# Designing an antibody Fv against a DUF3067 family protein

The target is a DUF3067 family protein from unclassified Synechococcales: MTGQAFHQLMLGKWGRSYDVQLRKTQGKIFVQIMWKFWGQASYPRGLEAHLEHLTEVGNYIQALGMVESFQAAVSQAKGHPRIGKAISIPLDVDLGDRASEWMLND

The starting Fv, numbered sequentially along each chain: VH: DVQLVESGGGLVQPGGSRKLSCSASGFTSSSGDSHWVRQAPEKGLEWVAYIMSLIDLIYYADTVKGRFTISRDDPKNTLFLQMTSLRSEDTAMYYCVRGSGLSSKNKDQFWGQGTTLTVSS VL: DIVMTQATSSVPVTPGESVSISCRSSKSVQKINGYPQLYWFLQRPGQSPQLLIYRASSRFSGVPDRFSGSGSGTAFTLTISRLEAEDVGVYYCMQDNLILLTFGAGTKLELK

In silico complex, binder last:
């Protein structure tokens, strides 16, 4: 999923293009839609840097084979990110034979 | 100048353990994803392990899973491969590889010179 | 898992000739920003692998223009025009899907 497509997905859903983070917790991977958004005074990225960041996260979603699932989950999400409460979208990835028990949390 | 330098190879008995290190220098910013790749004598290149730059998402080749552990020390810009239960088929030149196609800015891959591990009685 | 196949293991060559090396993948090679993540390496005897081509067709810095890459999807070709004696060694294709690196078995160029 390109950063431009990611940007438009969030604009279409919420009217804002939020910051995003890839997170791993207890062997499960999540994309967190954060409450800061592009164009907000406290958001440190300009448009080019924001799209580049979305591209990086979107590339990992694609590498994990989860683009369509992620898009559907965003479309079905209820509400929007709030201060201190991100929207967490699980990537239901099989980490069995391709993952290690030595993986670390962020 | 970008440099990757592997160390820690040498002769080890079957069933033994060894920790390889890869020191990186000359990188100006952003950590790329990191890999270990090996090459047995007179054989092709075999990918061994991966660690993701954004989170500690780790993958291993089936041939080493459960025996090898990849890790990193970001303050020291160092990548590690902890190897246990070593077998004769683990005898190889081990390369660390940094950089990937994660973004349009990471066009290159960088390879170290390698460190040789020999597993023999 | 994606498999990279170099059907030819060895090619005898003569300096001055043109040579093509094929690489096929079992699945379409991943694109990032429209570019296939397909790489070509040369390993000269006693040396580490050296990057020649990235993104299927882009020459790495300092690589002579006699090396060219082409292809997309599942079929890729490295072409060496006006081959020089220093071009002997083993050529590997590799795919990078952001998580796994997968190598072909290699194609050795050797002088006749």

Every structure and outcome here is a computed prediction, not a measurement.

## Round 1

Heavy-chain D56E/K105R lengthens two residues that graze the target, D56 at K24, M103 and L104, and K105 at E52. Can you say whether the predicted attachment improves?

No, it stays about the same, so the starting design remains the baseline. E56's backbone hydrogen-bonds to target K24, while R105 finds no steady partner.

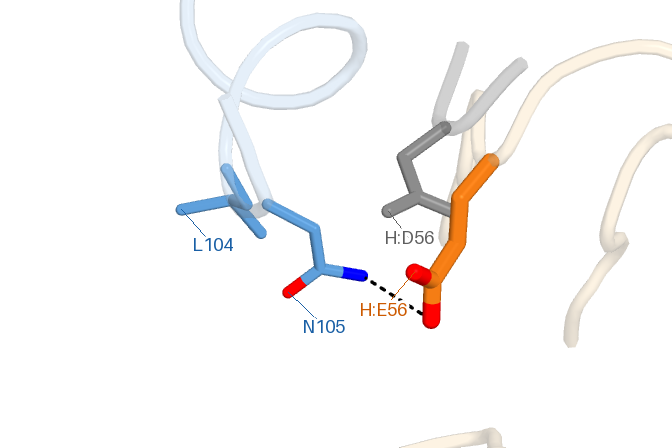
Heavy-chain D56E, with the old side chain gray, the new one orange, and target L104 and N105 blue. Each close-up shows one of several predicted models, with close polar atoms joined by dashes; only those that persist from model to model count as bonds in the text.

## Round 2

Heavy-chain L54N replaces a leucine resting on target E56 and Y60, and light-chain N97A trims a residue brushing target A63. Does this variant show enhanced predicted affinity?

No, it is diminished, and no reliable pose emerges. Polar asparagine may cover the tyrosine ring poorly, though either mutation could be responsible.

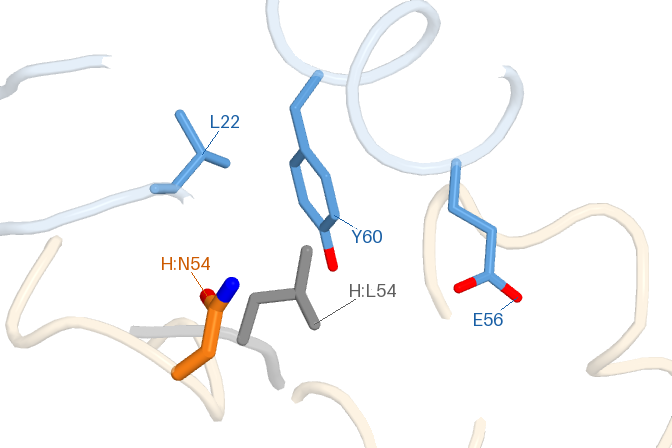
Heavy-chain L54N beside target L22, E56 and Y60.

## Round 3

Heavy-chain I58T joins light-chain F60A/I99L. I58 lies against target M103, I99 against target A63 and L64, and F60 has no steady contact. In your view, will the modelled binder stick better?

Yes, predicted binding improves, giving a new baseline. T58 makes a backbone-to-backbone hydrogen bond with target M103, L99 meets target Y60 and A63, and light-chain Q30 bonds to the target backbone. These bonds may anchor both chains, but no single mutation can claim the credit.

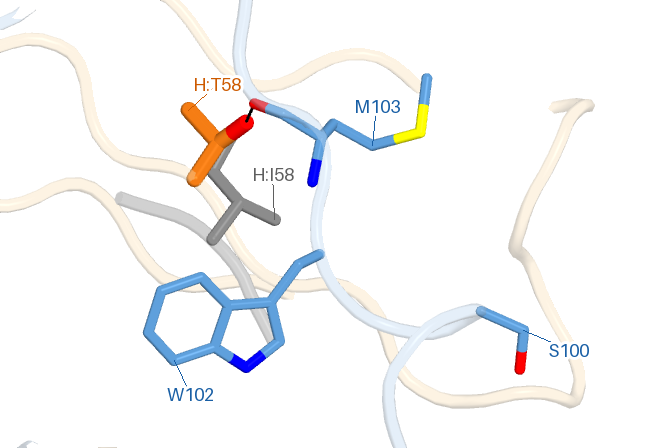
Heavy-chain I58T beside target S100, W102 and M103.

## Round 4

Light-chain I32L/L99F alters I32, which touches target N59, Q62 and A63, and L99, which touches target Y60 and A63. Say whether it raises predicted binding.

It doesn't; it lowers it. F99 adds target W102, but L32 keeps only Q62, and light-chain Q30 loses its hydrogen bonds. The bulkier ring may displace the neighboring loop.

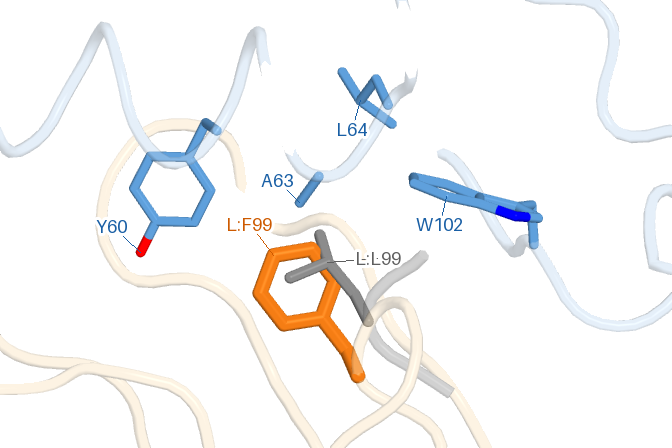
Light-chain L99F among target Y60, A63, L64 and W102.

## Round 5

In heavy-chain S53K/S104P, the two serines only skim target Y60 and E52, respectively. Is the binder predicted to attach better afterward?

Yes, and both mutations enter the baseline. P104 lies along target helix residues E52, T55 and E56, and heavy-chain K105 gains a salt bridge to E52. K53 has no steady contact here. Proline plausibly stiffens CDR-H3 in a shape that fits the helix.

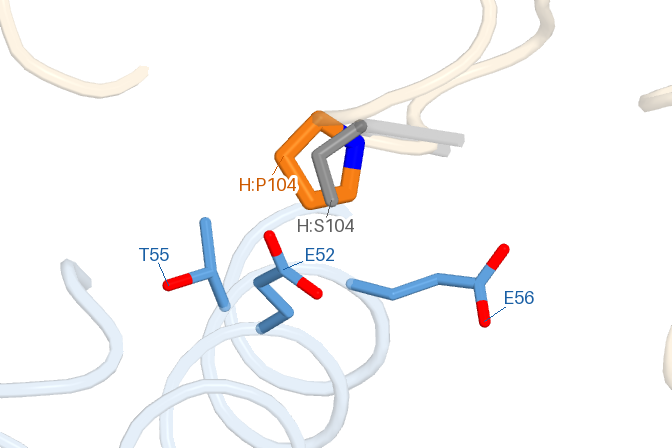
Heavy-chain S104P beside target E52, T55 and E56.

## Round 6

Heavy-chain L102H accompanies light-chain I32L. L102 contacts target N59 and Y60, bonding to N59 through its backbone, while I32 touches target N59, Q62 and A63. Is computed affinity enhanced over the baseline?

No, it is comparable, and the baseline stands. H102 adds a hydrogen bond to target Y60, but L32 retains only N59 and heavy-chain P104 leaves the helix. Gains and losses may cancel.

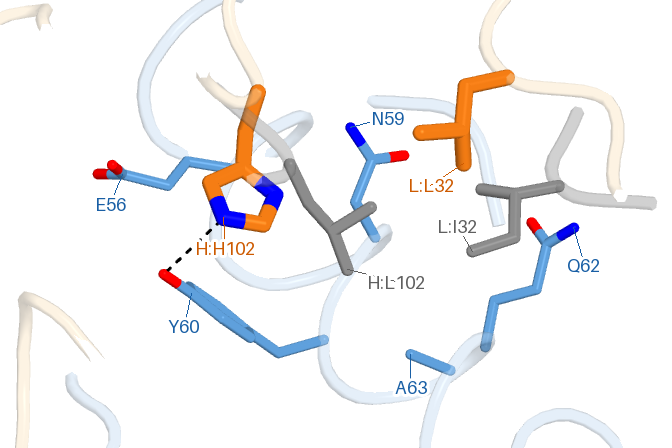
Heavy-chain L102H and light-chain I32L near target E56, N59, Y60, Q62 and A63.

## Round 7

Heavy-chain I55 covers target strand residues L22, R23, K24 and I29, and L57 meets target I29 and W102. Would you expect I55G/L57R to stick better?

No, predicted binding is far worse, with no dependable pose. Removing one nonpolar side chain and charging the other probably dismantles a hydrophobic patch.

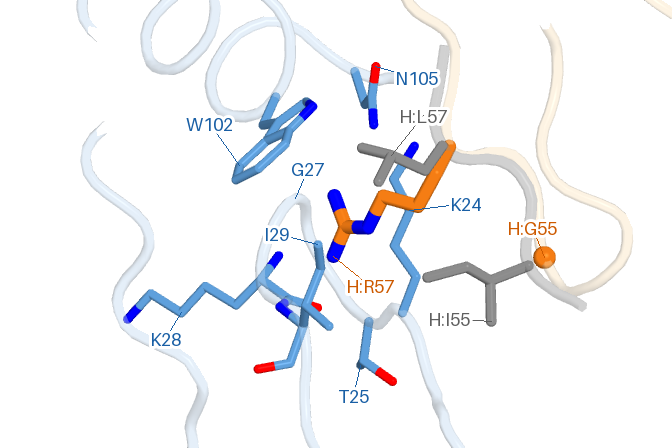
Heavy-chain I55G/L57R, overlaid on the baseline pose near target K24, I29 and W102.

## Round 8

Heavy-chain S103I comes with light-chain N33S. S103 grazes target E56, while N33 hydrogen-bonds with target M1, T2, N59 and Q62. Does the pair raise predicted binding?

It lowers it. I103 reaches target Y60, but S33 merely brushes Q62, and heavy-chain L102 and P104 lose contacts. Serine is probably too short to sustain asparagine's network.

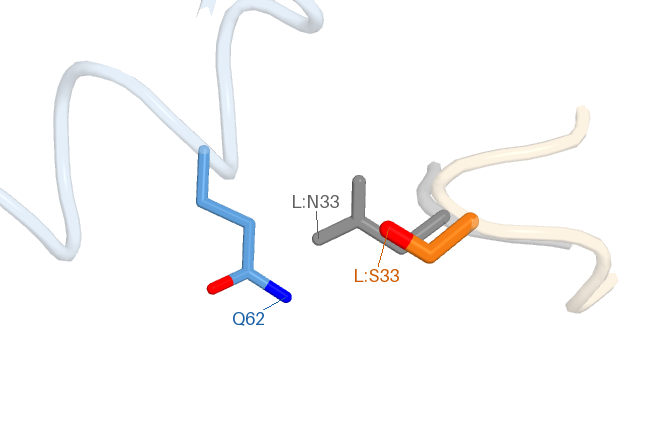
Light-chain N33S near target Q62, with the old binder overlaid on the new pose.

## Round 9

Heavy-chain D33N/S103T joins light-chain N33M. D33 hydrogen-bonds to target Y60, S103 skims target E56, and N33 holds the network just described. Can you tell whether modelled attachment improves?

No, it is much poorer, and the pose is unresolved. Methionine cannot replace an amide's hydrogen bonds, and neutralizing D33 may weaken its hold on the tyrosine.

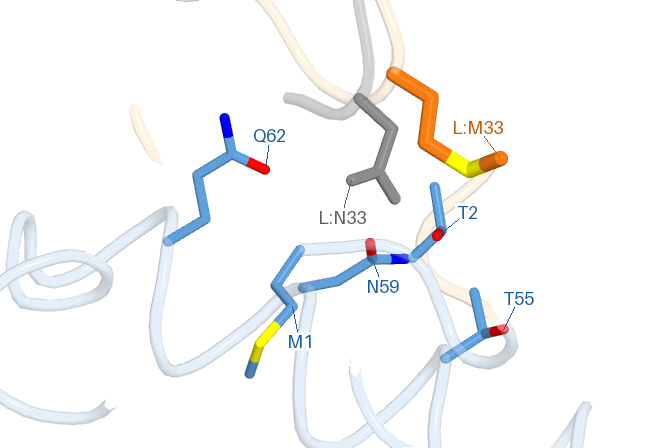
Light-chain N33M, overlaid on the baseline pose near target M1, T2, N59 and Q62.

## Round 10

Next is heavy-chain L54W/D56S/D108N. L54 rests on target E56 and Y60, D56's backbone bonds to target K24, and D108 has no steady contact. Does this variant show enhanced predicted affinity?

Yes, and it becomes the baseline. W54 spans target L22, E56, V57 and Y60, S56 keeps the backbone bond, and N108 remains unengaged. The broad indole likely fills space between strand and helix, although removing two negative charges may also help.

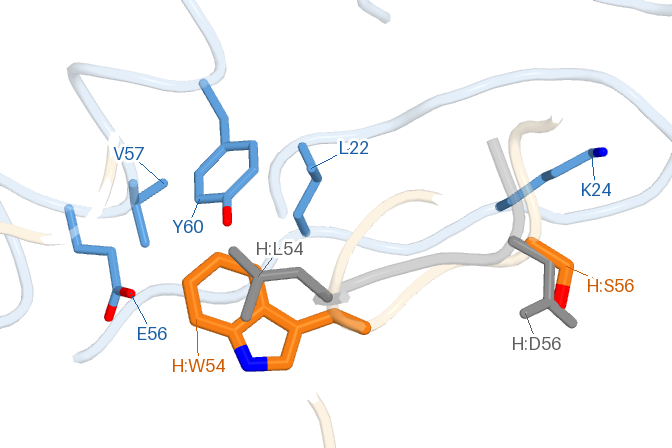
Heavy-chain L54W/D56S beside target L22, K24, E56, V57 and Y60.

## Round 11

Heavy-chain Y50Q pairs with light-chain L99R. Y50 brushes target Y60, and L99 now leans on target W102. What do you think: does the modelled binder stick better?

No, predicted binding is far worse. R99 still meets W102, Q50 has no steady contact, and heavy-chain S56 and L102 each lose one. Burying a charge in nonpolar surroundings may be costly, as may losing Y50's support.

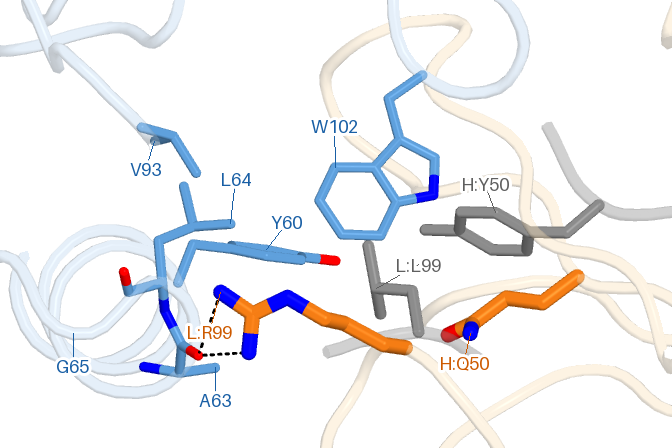
Light-chain L99R and heavy-chain Y50Q near target Y60, A63, L64 and W102.

## Round 12

Heavy-chain K53 now forms a salt bridge with target E56 and touches target Y60, while L102 covers target N59, Y60 and A63. Say whether K53N/L102H raises predicted binding.

It doesn't; it lowers it sharply, and the pose shifts. H102 preserves leucine's contacts, but N53 disengages. Since histidine was tolerated in round 6, the lost salt bridge is the likelier cause.

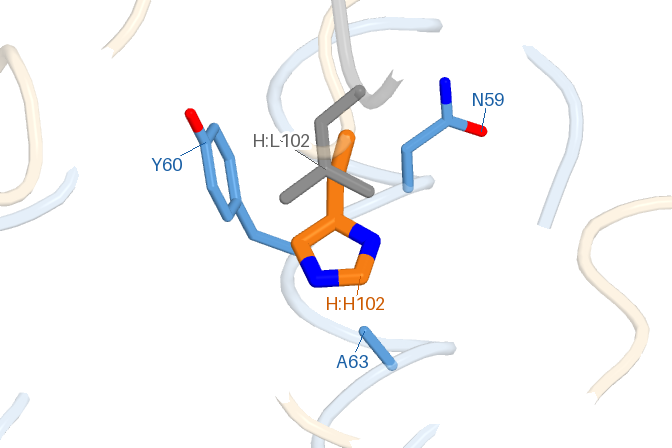
Heavy-chain L102H beside target N59, Y60 and A63.

## Round 13

Heavy-chain W54F/T58S comes with light-chain N97R. W54 spans target L22, E56, V57 and Y60, T58 only skims target W102 to L104, and N97 grazes target R98. Is the binder predicted to attach better?

No, it attaches less well, in a shifted pose. S58 bonds to target M103 and N105, but F54 misses V57, R97 finds no partner, and light-chain K31 and I32 lose contacts. The smaller ring may fill its site less completely.

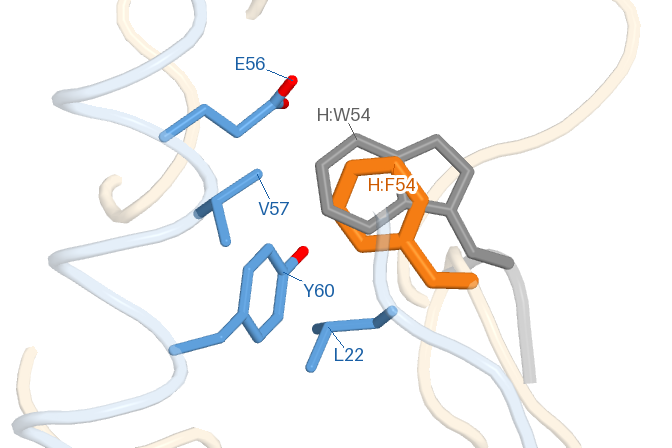
Heavy-chain W54F among target L22, E56, V57 and Y60.

## Round 14

Light-chain I32L/L101M changes I32, against target N59, Q62 and A63, and L101, which has no steady contact. Is computed affinity enhanced?

Yes, and both mutations are kept. L32 touches N59 and Q62, M101 stays unengaged, and light-chain L99 regains target A63, while several hydrogen bonds disappear. The contacts do not explain the gain, and earlier variants containing I32L showed none.

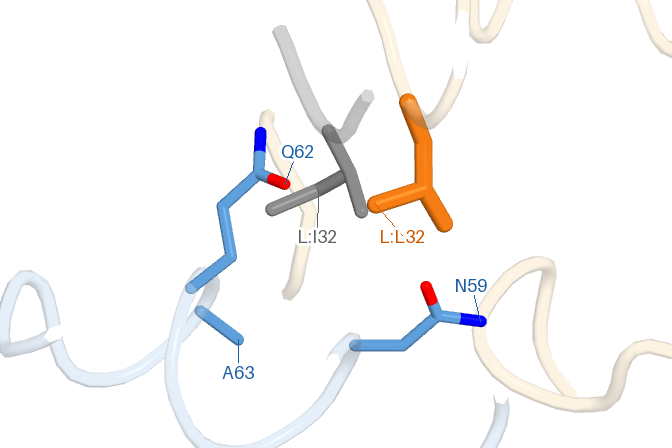
Light-chain I32L beside target N59, Q62 and A63.

## Round 15

Heavy-chain K107P alters a residue without steady contact, and light-chain K31Q one whose backbone bonds to target Q62. Would you expect better sticking in the model?

No, predicted binding worsens. Neither new residue engages, and heavy-chain L102 and light-chain L32 and N33 each lose a contact. Altered loop shapes may be responsible.

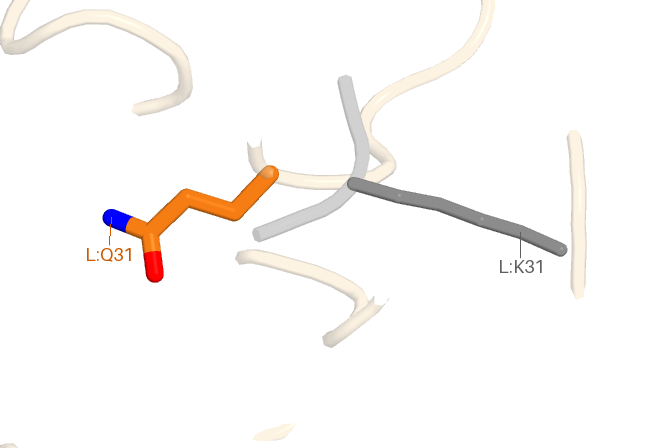
Light-chain K31Q, with the old binder overlaid on the new pose and no target residue close enough to draw.

## Round 16

Heavy-chain G101T/K107P changes two CDR-H3 residues that lack steady target contacts. Does it raise predicted binding?

It lowers it. Neither replacement engages, and light-chain contacts rearrange. Both mutations restrict the backbone, perhaps unfavorably. K107P is shared with round 15, making it a suspect, though it is never tried alone.

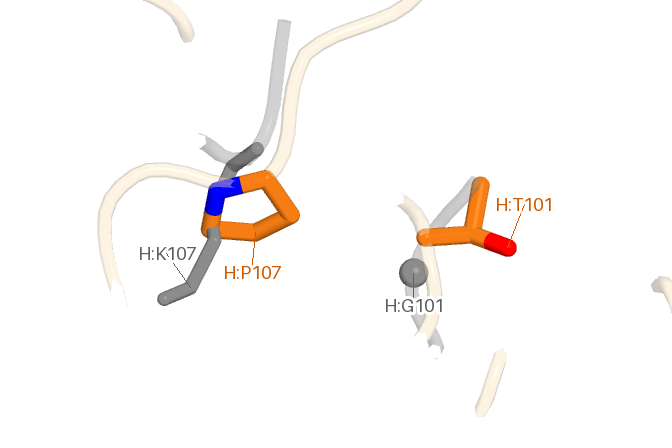
Heavy-chain G101T/K107P, with no target residue close enough to draw.

## Round 17

Heavy-chain T58 hydrogen-bonds to target M103's backbone, and P104 lies on target E52, T55 and E56. After T58V/P104L, is the binder predicted to attach better?

No, less well. V58 keeps the backbone pairing but lacks the hydroxyl for a second bond. L104 misses E56, heavy-chain K105 leaves E52, and heavy-chain D62 nears the like-charged target E101. Any of these could contribute.

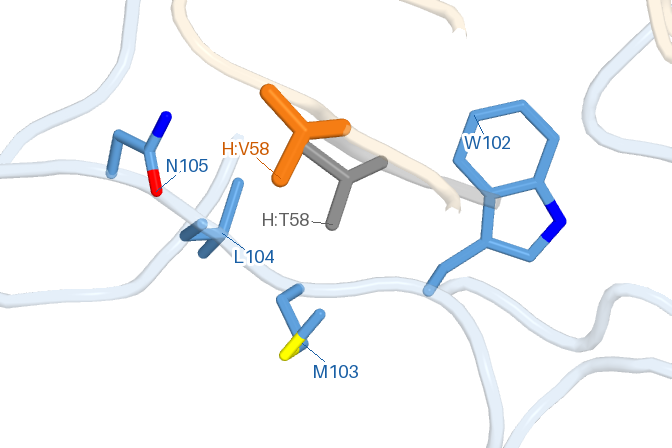
Heavy-chain T58V beside target W102, M103, L104 and N105.

## What this target wants

The best design comes from round 14 and is predicted to bind far better than the start, with a moderately confident interface: VH: DVQLVESGGGLVQPGGSRKLSCSASGFTSSSGDSHWVRQAPEKGLEWVAYIMKWISLTYYADTVKGRFTISRDDPKNTLFLQMTSLRSEDTAMYYCVRGSGLSPKNKNQFWGQGTTLTVSS VL: DIVMTQATSSVPVTPGESVSISCRSSKSVQKLNGYPQLYWFLQRPGQSPQLLIYRASSRASGVPDRFSGSGSGTAFTLTISRLEAEDVGVYYCMQDNLLLMTFGAGTKLELK

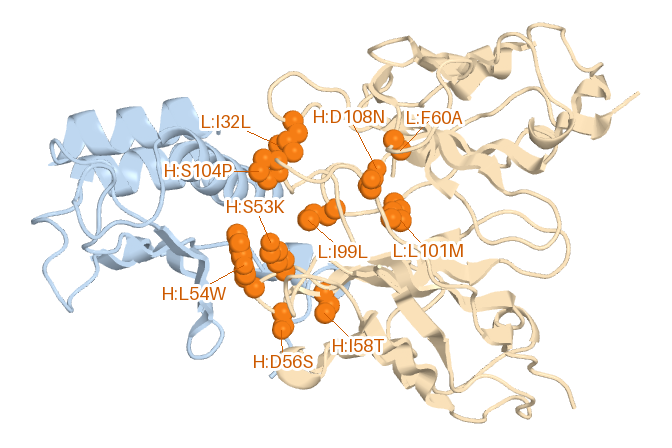
The final complex, with the target pale blue, the binder pale orange and side chains changed from the start as orange spheres.

The predictions favor surrounding target Y60 with heavy-chain D33 as a hydrogen-bond partner, nonpolar M52 and L102, and a large aromatic at 54. Along the same helix, they favor heavy-chain K53 opposite acidic E56 and a compact proline at 104. Hydrophobic heavy-chain I55 and L57 cover the target's strands and tail, where T58 adds hydrogen bonds. On the light chain, they favor an amide at 33 for target N59, and leucines at 32, 98 and 99 around target Q62, A63 and W102.

Because mutations always came in groups, the cautions are inferences. The predictions argue against stripping or charging the hydrophobic contacts, shrinking heavy-chain W54, neutralizing heavy-chain K53, replacing light-chain N33, and placing proline at heavy-chain 107.